The target is a histidine phosphatase family protein from Kushneria.

Target sequence: MTAHGSETSDEYRSLIIDCMRHGECEGPQGLRGQMDVELTCAGRSAMRASAVHLPRPERLVCSPLKRCHTVATELAEQWAIECCIDSDLMEIHFGDWEGRALGELARMEPEALTAFWQDPARATPPGGEPLATFNSRVERAWQRCLTAPESYQLIITHGGVIKTWLAQALKMDMQHAMYLHRLEIAHASVVRLRVDLVPDEAPLVQLLFLGVPQAPMKLPDIV

Starting binder sequence: MTEADRADEEYLVRFRETLRGFGEVLEFFDFDPAKLRAEVERSIPAEEAEVRRQQARRRAAGE

Computed backbone of the complex, before any changes:
């Protein structure tokens, strides 16, 4: 492949990617999506508490939404590293449904809601983001993590993004991926993924941890 | 049971199914699951109560 092999090689390589879901948010009941709500004090504290257990990341990336970005910037400063902002890490845009109460939506737009919950791959919230568009941009964010040179990365993002990454890693079609709603990814929890990049093959992904950290999360041996 | 009352009961069945189904899909995305579930389960009896009030008004006006 290269004259120097090991320097520009497409050889086997491993990464650890820690995905933190943002903490508890301020605001009224209703669909959030891309509404730029603030974290509560408890939400900020929970994210800080989880981060105490993490090794210093070599790369930190976050959604631009305040519920992710506020603490990500604070942590980046404490760790003396850059906070990279990636808009492809934003939660799905629910369009005209954002901020509206669920009961109101069920009264006023029952056909649209039914179409969406029965087949979210084909139905799009009015003014919102098609699921295929969401999946494509979240996949691009994933690929940026895999092509980055850092072996340990912290990603601060949203529940839908983390679940979509899990679904893609497990090769789930969208019909089956929605069953991941049954997997609880709590506020401020960490999902740790090991990724093995094998030449000419799809990445091998393992879920190593899911939960709110209660003890130091040492890095496993990776190449 | 009147035809209007029967239509109301069919509406409430669909309302509950729609709200619960939509709520489950939303749990995939970035929403507080506990608050979401609480809003779903509070909204159902609130809608039922409104339907019951409408039934009572119909009876007082025409029955």
């Amino acid at each position: 492949m290269t004259a120097h092999g090991s320097e520009t090689s497409d050889e086997y390589r491993s990464l650890i990617i820690d995905c933190m879901r943002h903490g508890e948010c301020e605001g009224p009941q209703g669909l959030r999506g891309q509404m730029d709500v603030e974290l509560t004090c408890a939400g900020r504290s929970a994210m800080r508490a989880s981060a105490v257990h993490l090794p210093r990341p070599e790369r930190l990336v976050c959604s631009p939404l305040k519920r992710c970005h506020t603490v990500a910037t604070e942590l980046a400063e404490q760790w003396a590293i850059e906070c990279c902002i990636d808009s492809d890490l934003m939660e799905i845009h629910f369009g005209d449904w954002e901020g509206r109460a669920l009961g109101e939506l069920a009264r006023m737009e029952p056909e649209a809601l039914t179409a969406f919950w029965q087949d979210p791959a084909r139905a799009t919230p009015p003014g919102g983001e098609p699921l295929a568009t969401f999946n494509s941009r979240v996949e691009r964010a994933w690929q940026r993590c895999l092509t980055a040179p850092e072996s340990y990365q912290l990603i601060i993002t949203h529940g839908g993004v983390i679940k979509t990454w899990l679904a893609q890693a497990l090769k789930m079609d969208m019909q089956h991926a929605m069953y991941l709603h049954r997997l609880e990814i709590a506020h401020a929890s960490v999902v740790r993924l090991r990724v093995d990049l094998v030449p000419d093959e799809a990445p091998l992904v393992q879920l190593l941890f899911l939960g709110v950290p209660q003890a130091p999360m040492k890095l496993p041996d990776i190449v | 049971m009147t035809e209007a009352d029967r239509a109301d009961e069919e509406y409430l069945v669909r309302f509950r199914e729609t709200l619960r189904g939509f709520g489950e899909v939303l749990e995939f995305f970035d929403f507080d699951p506990a608050k979401l579930r609480a809003e779903v389960e509070r909204s159902i009896p609130a809608e039922e109560a409104e339907v019951r009030r409408q039934q009572a008004r119909r009876r007082a006006a025409g029955e």

All structures and effects described here come from modelling and, though plausible, have not been checked by experiment.

## Mutant 1: E3P

The binder's Glu3, at the start of helix 1, has no lasting contact with the target. The edit is predicted to leave binding about the same. Proline is equally remote and is often tolerated in a helix's first turn. The starting design remains the reference.

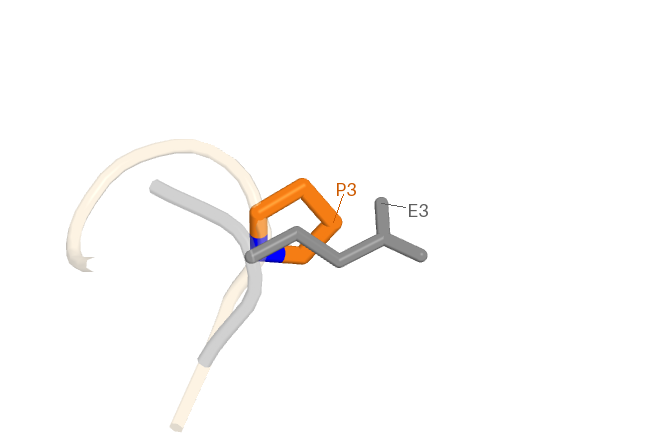
E3P, with the old side chain gray and the new one orange; target residues, blue in these close-ups, are too distant to appear. Each close-up shows one of several predicted models, with close polar atoms joined by dashes; the description keeps to bonds found in a majority of the models.

## Mutant 2: F15Y + R42E

The binder's Phe15 rests on the target's Ala106, while Arg42 in helix 2 has no steady partner. This pair is predicted to strengthen binding and becomes the reference. Tyr15 keeps Ala106, adds packing against the target's Arg107 and hydrogen-bonds to the backbone of Gly103; Glu42 stays clear. A ring with a polar tip plausibly suits this site, although neither edit is tested alone.

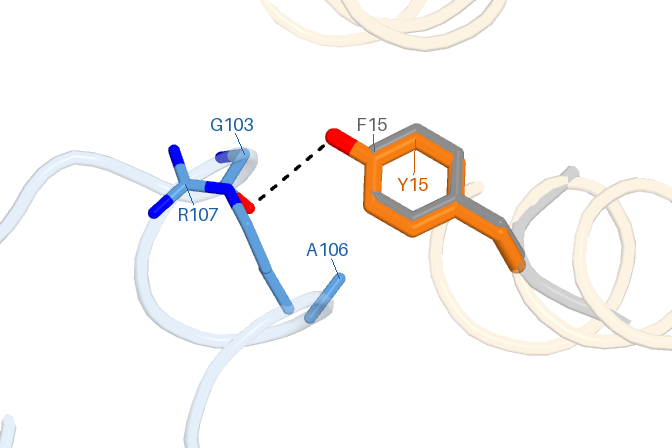
F15Y beside the target's Gly103, Ala106 and Arg107.

## Mutant 3: E3P + F28R + E42R + P45V

The binder's Phe28 lies against the target's Gly160, Lys163, Met178, Leu180 and His181, whereas Glu3, Glu42 and Pro45 make no regular contact. Together the edits are predicted to strengthen binding, and all pass into the reference, restoring Arg42. Arg28 packs only on the target's Met178, and the other new residues remain unengaged. The contacts do not explain the gain, and no single edit can claim it.

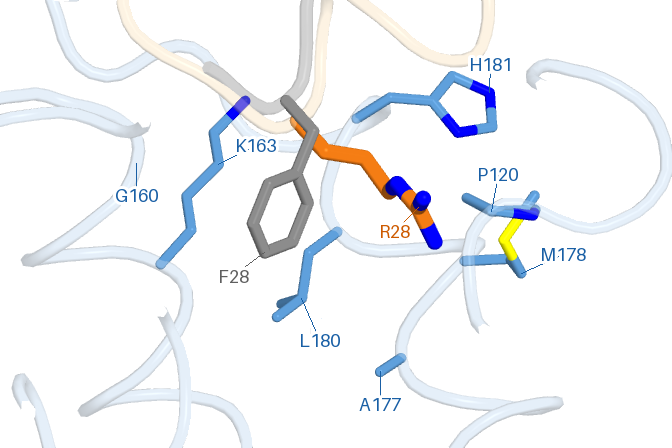
F28R among target residues including Lys163, Met178 and His181.

## Mutant 4: Y11M + R37I

The binder's Tyr11 grazes the target's Arg107, and Arg37 grazes its His181. The combination is predicted to weaken binding greatly, so the reference stands. No reliable placement emerges for the mutant. Such marginal contacts hardly account for the loss; an effect on the binder's own fold is possible.

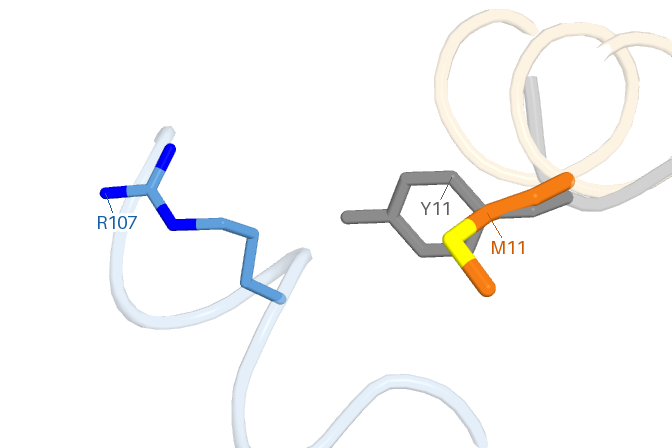
Y11M near the target's Arg107.

## Mutant 5: E24L + F29Y + K35F + L36Y

The binder's Glu24 hydrogen-bonds to the target's His181, Phe29 sits among its Ile92, Phe94, Leu131 and Phe134, and Leu36 brushes its Leu102. Binder Lys35 forms a salt bridge with the target's Glu24. These edits are predicted to weaken binding severely and are dropped. The complex is too uncertain to read, but removing polar partners and pushing a hydroxyl into a hydrophobic pocket could each be costly.

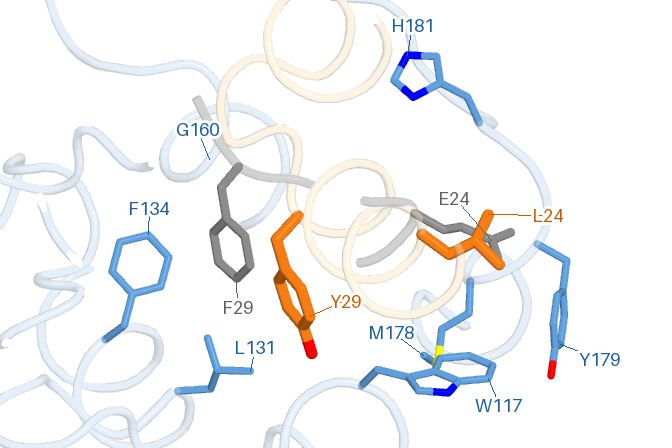
F29Y and E24L with target residues including Leu131, Phe134 and His181.

## Mutant 6: L19Y

The binder's Leu19, in helix 1, nestles against the target's Leu102 and Ala106. Tyrosine here is predicted to weaken binding sharply and is not kept. The binder loses any well-defined position, suggesting that a large, rigid ring cannot fit where leucine meets the target helix.

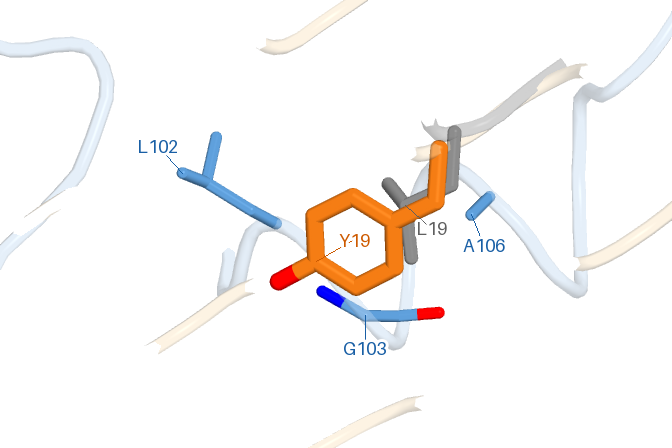
L19Y facing the target's Leu102, Gly103 and Ala106.

## Mutant 7: Y15F + E27R + F31A + S43D

The binder's Tyr15 hydrogen-bonds to the target's Gly103, which Ser43 just reaches. Binder Glu27 meets the target's His181 and bonds through its backbone to Lys163, while Phe31 covers the target's Leu31 and Phe94. The set is predicted to weaken binding markedly and is discarded. No dependable structure results. Since the starting design works with Phe15, the lost Phe31 ring or the altered charges seem likelier causes.

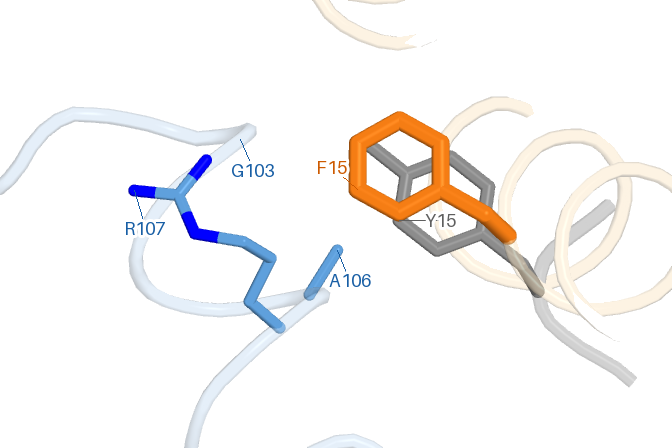
Y15F beside the target's Gly103, Ala106 and Arg107.

## Mutant 8: V25A

The binder's Val25 presses on the target's Phe116, Trp117 and Pro120. Trimming it to alanine is predicted to strengthen binding, and this mutant becomes the reference. Ala25 retains the aromatic neighbors but no longer reaches Pro120. The gain therefore seems to come from something other than added contact: alanine favors a helix more than β-branched valine does, and may also seat more easily against the rings.

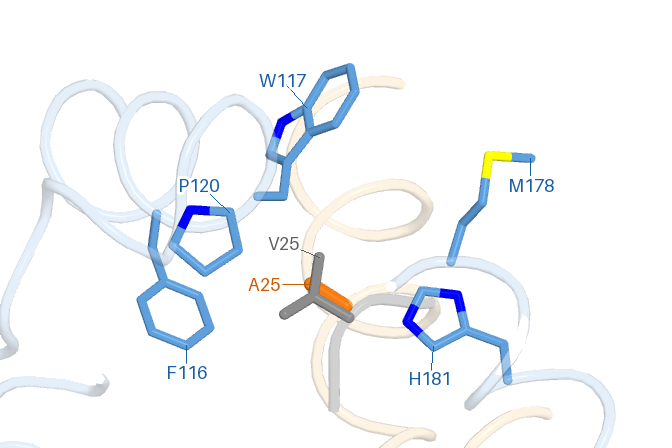
V25A with target residues including Phe116, Trp117 and Pro120.

## Mutant 9: L19W + E47P

The binder's Leu19 contacts the target's Leu102 and Ala106, and Glu47 forms a salt bridge with its Arg107. The two edits are predicted to weaken binding drastically and are set aside. The model cannot place this mutant with confidence. Tryptophan may crowd position 19 as tyrosine seems to, while proline removes the salt bridge and could distort helix 2.

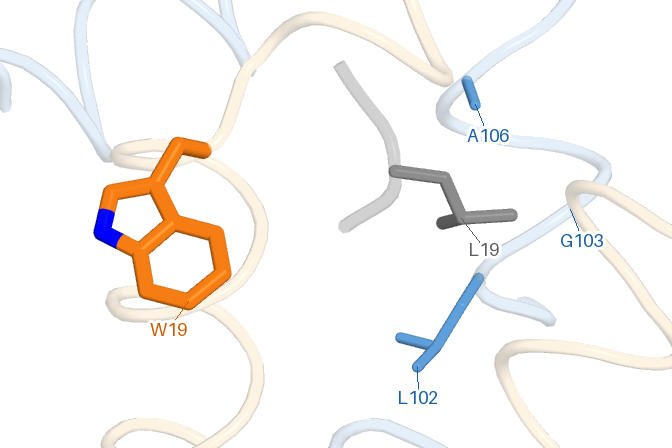
L19W, laid onto the earlier design's pose, by the target's Leu102, Gly103 and Ala106.

## Mutant 10: F22L + F29Y

The binder's Phe22 spans the target's Leu31, Trp97, Leu102, Leu113 and Phe116, and Phe29 occupies the pocket lined by Ile92, Phe94, Leu131 and Phe134. Changing both is predicted to weaken binding substantially; neither edit is kept. Leu22 reaches only the target's Leu113 and Phe116, and Tyr29 loses Phe134. An underfilled site and a poorly accommodated hydroxyl are both plausible causes.

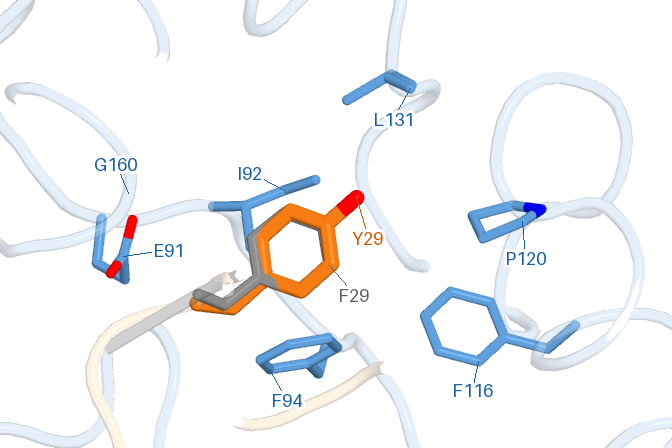
F29Y among target residues including Ile92, Phe94 and Leu131.

## Mutant 11: G21D + R28K

The binder's Gly21 skims the target's Trp117. In the current reference, Arg28 hydrogen-bonds to the target's Thr164 and leans on His181. This pair is predicted to weaken binding greatly and goes no further. The bound arrangement is unresolved. Lysine preserves the charge but lacks arginine's flat hydrogen-bonding group, and aspartate may sit badly beside the tryptophan.

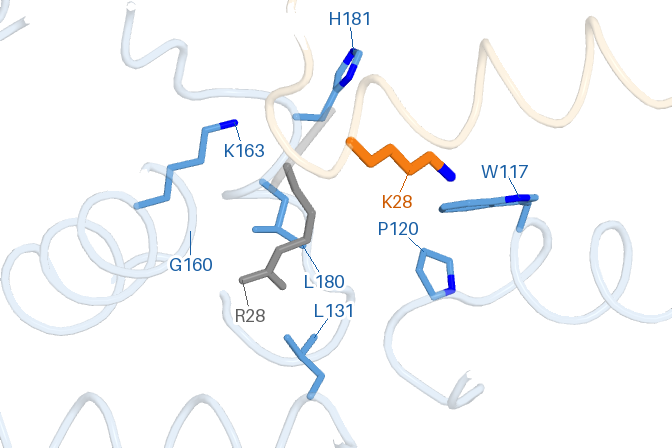
R28K with target residues including Lys163, Leu180 and His181.

## Mutant 12: G21N + L26I

Binder Gly21 lies at the edge of the target's Trp117, and Leu26 fits against its Leu31, Phe94 and Leu102. The reference is retained, as the edits are predicted to weaken binding considerably. Asn21 now touches Trp117, and Ile26 keeps leucine's partners while adding the target's Phe116. The contacts offer little explanation, though both new residues are less suited to a helix than leucine is.

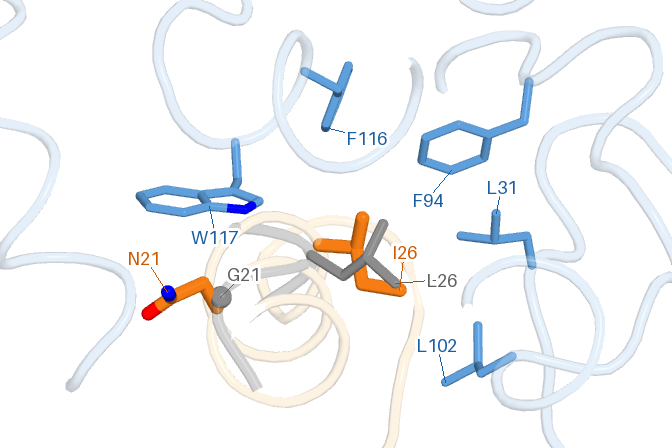
L26I and G21N with the target's Leu31, Phe94, Leu102, Phe116 and Trp117.

## Mutant 13: L36Y

The binder's Leu36, in helix 2, only brushes the target's Leu102. The edit is predicted to weaken binding by a wide margin and is left behind. Tyr36 gains packing on the target's Gly30 and Leu102, but binder Leu26 loses Phe94, and the hydrogen bonds from Glu27 to Lys163 and from Arg28 to Thr164 disappear. The ring probably displaces the central interface, which may also bear on mutant 5.

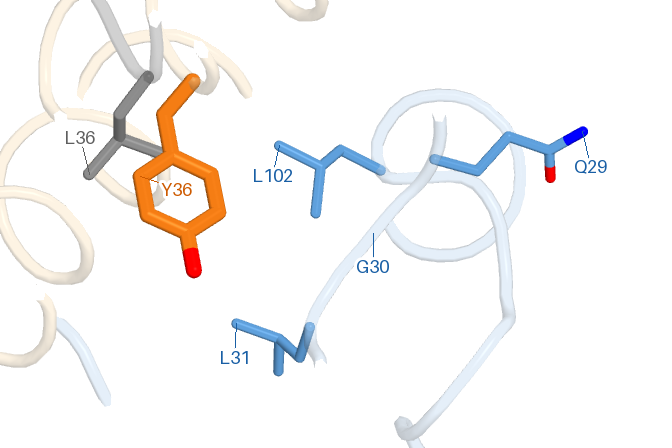
L36Y near the target's Gln29, Gly30, Leu31 and Leu102.

## Mutant 14: A25M + R28D + F31W + E47W

Binder Ala25 meets the target's Phe116 and Trp117, Arg28 its Thr164 and His181, Phe31 its Leu31 and Phe94, and Glu47 its Arg107. The combination is predicted to weaken binding severely and is not adopted. No trustworthy complex is obtained, and added bulk, a reversed charge and a lost salt bridge cannot be told apart as causes.

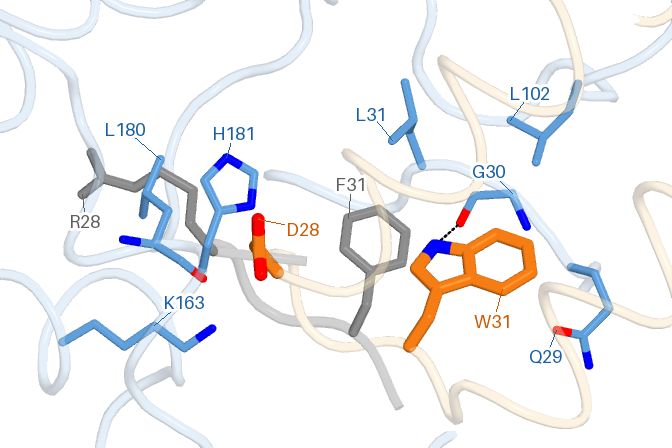
R28D and F31W with target residues including Leu31, Lys163 and His181.

## Mutant 15: E17W

The binder's Glu17 makes only glancing contact with the target's Trp117. Tryptophan in its place is predicted to weaken binding sharply, leaving the reference unchanged. Trp17 lies against the target's Thr114 and Trp117, while binder Asp30 loses its packing on Gly159. Bulk at the rim may shift the binder, but the contacts do not clearly explain so large a loss.

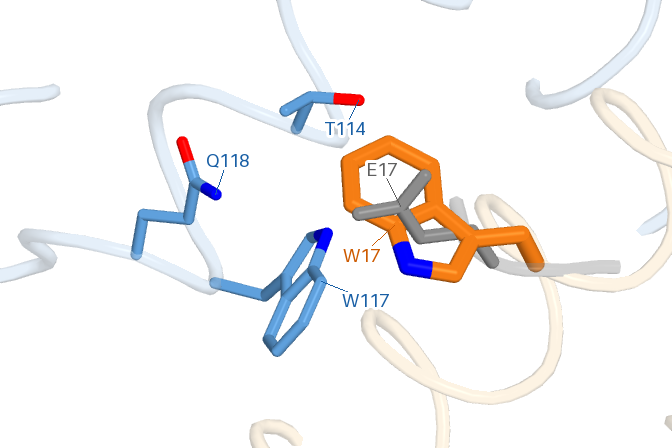
E17W beside the target's Thr114, Trp117 and Gln118.

## Mutant 16: Y11H + L19Y + E24I + D32E

Binder Leu19 rests on the target's Leu102 and Ala106; Tyr11, Glu24 and Asp32 lightly touch its Arg107, His181 and Arg21, respectively. These edits are predicted to weaken binding heavily, and none is carried forward. The binder's position is again uncertain. L19Y alone has a comparable effect, so little can be learned about the others.

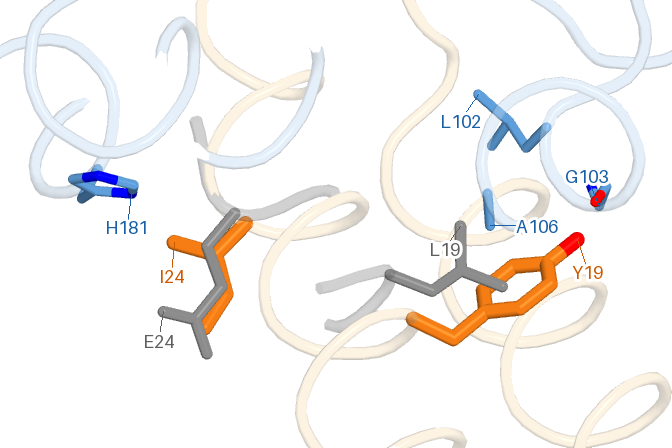
L19Y and E24I with the target's Leu102, Gly103, Ala106 and His181.

## Mutant 17: R28S

The binder's Arg28 engages the target's Thr164 and His181. Serine is predicted to weaken binding markedly and is not retained. Ser28 instead bonds to the target's Lys163 and the backbone of Leu180, while binder Asp30 loses its backbone bond to Glu91 and Phe31 leaves Phe94. Since phenylalanine and arginine both serve here, a large side chain may help hold the adjoining loop in place.

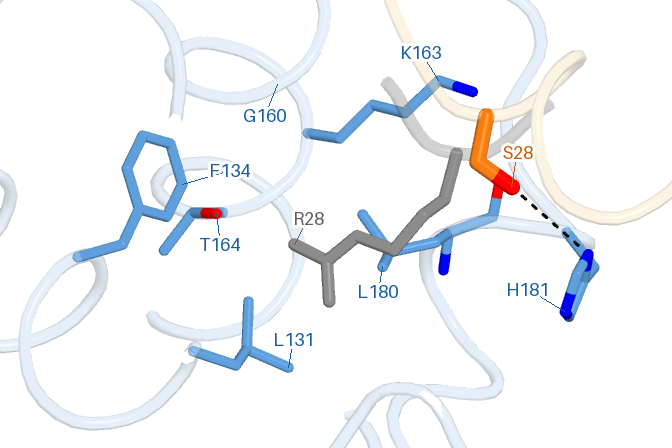
R28S among target residues including Lys163, Thr164, Leu180 and His181.

## Mutant 18: D32N

The binder's Asp32, in the loop, lies just within reach of the target's Arg21. This small edit is predicted to weaken binding greatly, and the reference stays. Asn32 touches the target's His187, while binder Phe29 loses Leu131 and Asp30 loses its hydrogen bond to Gly159. Aspartate may steady the loop through its charge or its local geometry.

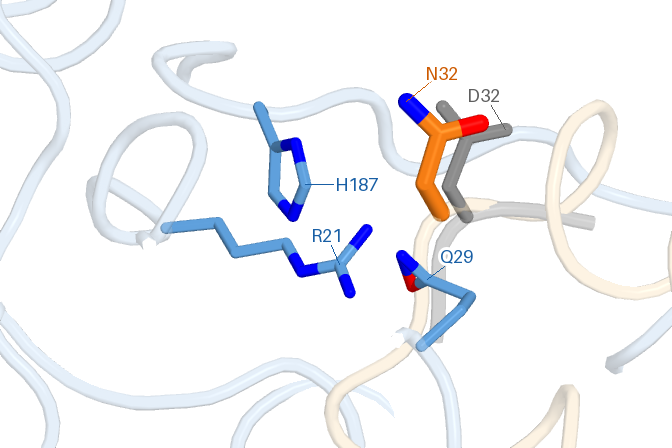
D32N near the target's Arg21, Gln29 and His187.

## What the target wants

The best design is mutant 8, which carries E3P + F15Y + V25A + F28R + P45V. It has a confidently modelled interface and is predicted to bind far more strongly than the starting design.

Final binder sequence: MTPADRADEEYLVRYRETLRGFGEALERFDFDPAKLRAEVERSIVAEEAEVRRQQARRRAAGE

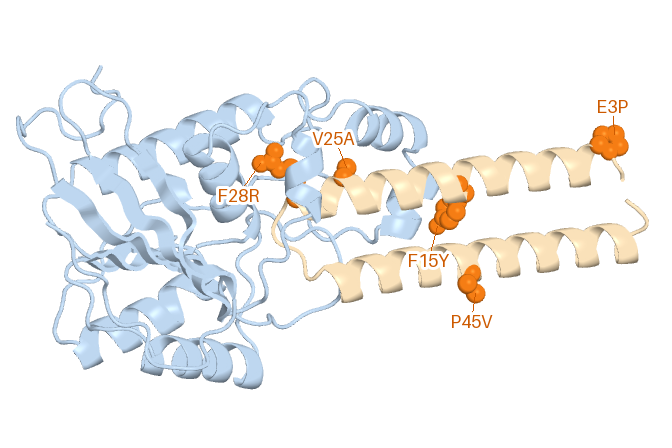
The whole final complex, with the target pale blue, the binder pale orange and side chains that differ from the start as orange spheres.

The predictions favor a closely fitted hydrophobic face on helix 1 and the following loop. Binder Leu19, Phe22, Leu26 and Phe31 cover the target's patch around Leu31, Phe94 and Leu102, and Phe29 fills the pocket by Ile92, Leu131 and Phe134. Small, helix-forming Ala25 suits the target's Phe116 and Trp117.

Polar groups complete the modelled interface. Binder Asp30, never edited, forms salt bridges with the target's Arg21 and Arg67 and hydrogen-bonds to His22. Binder Tyr15, Thr18 and Arg28 hydrogen-bond to the target's Gly103, Thr114 and Thr164, respectively, and Glu47 pairs with its Arg107.

The predictions argue most clearly against large rings at binder positions 17, 19 and 36, serine at 28, and asparagine in place of Asp32. Changes at 22, 26, 29 and 31 look risky too, though they appear only in combinations. On this target, extra contact at the rim is no gain if it unsettles the core.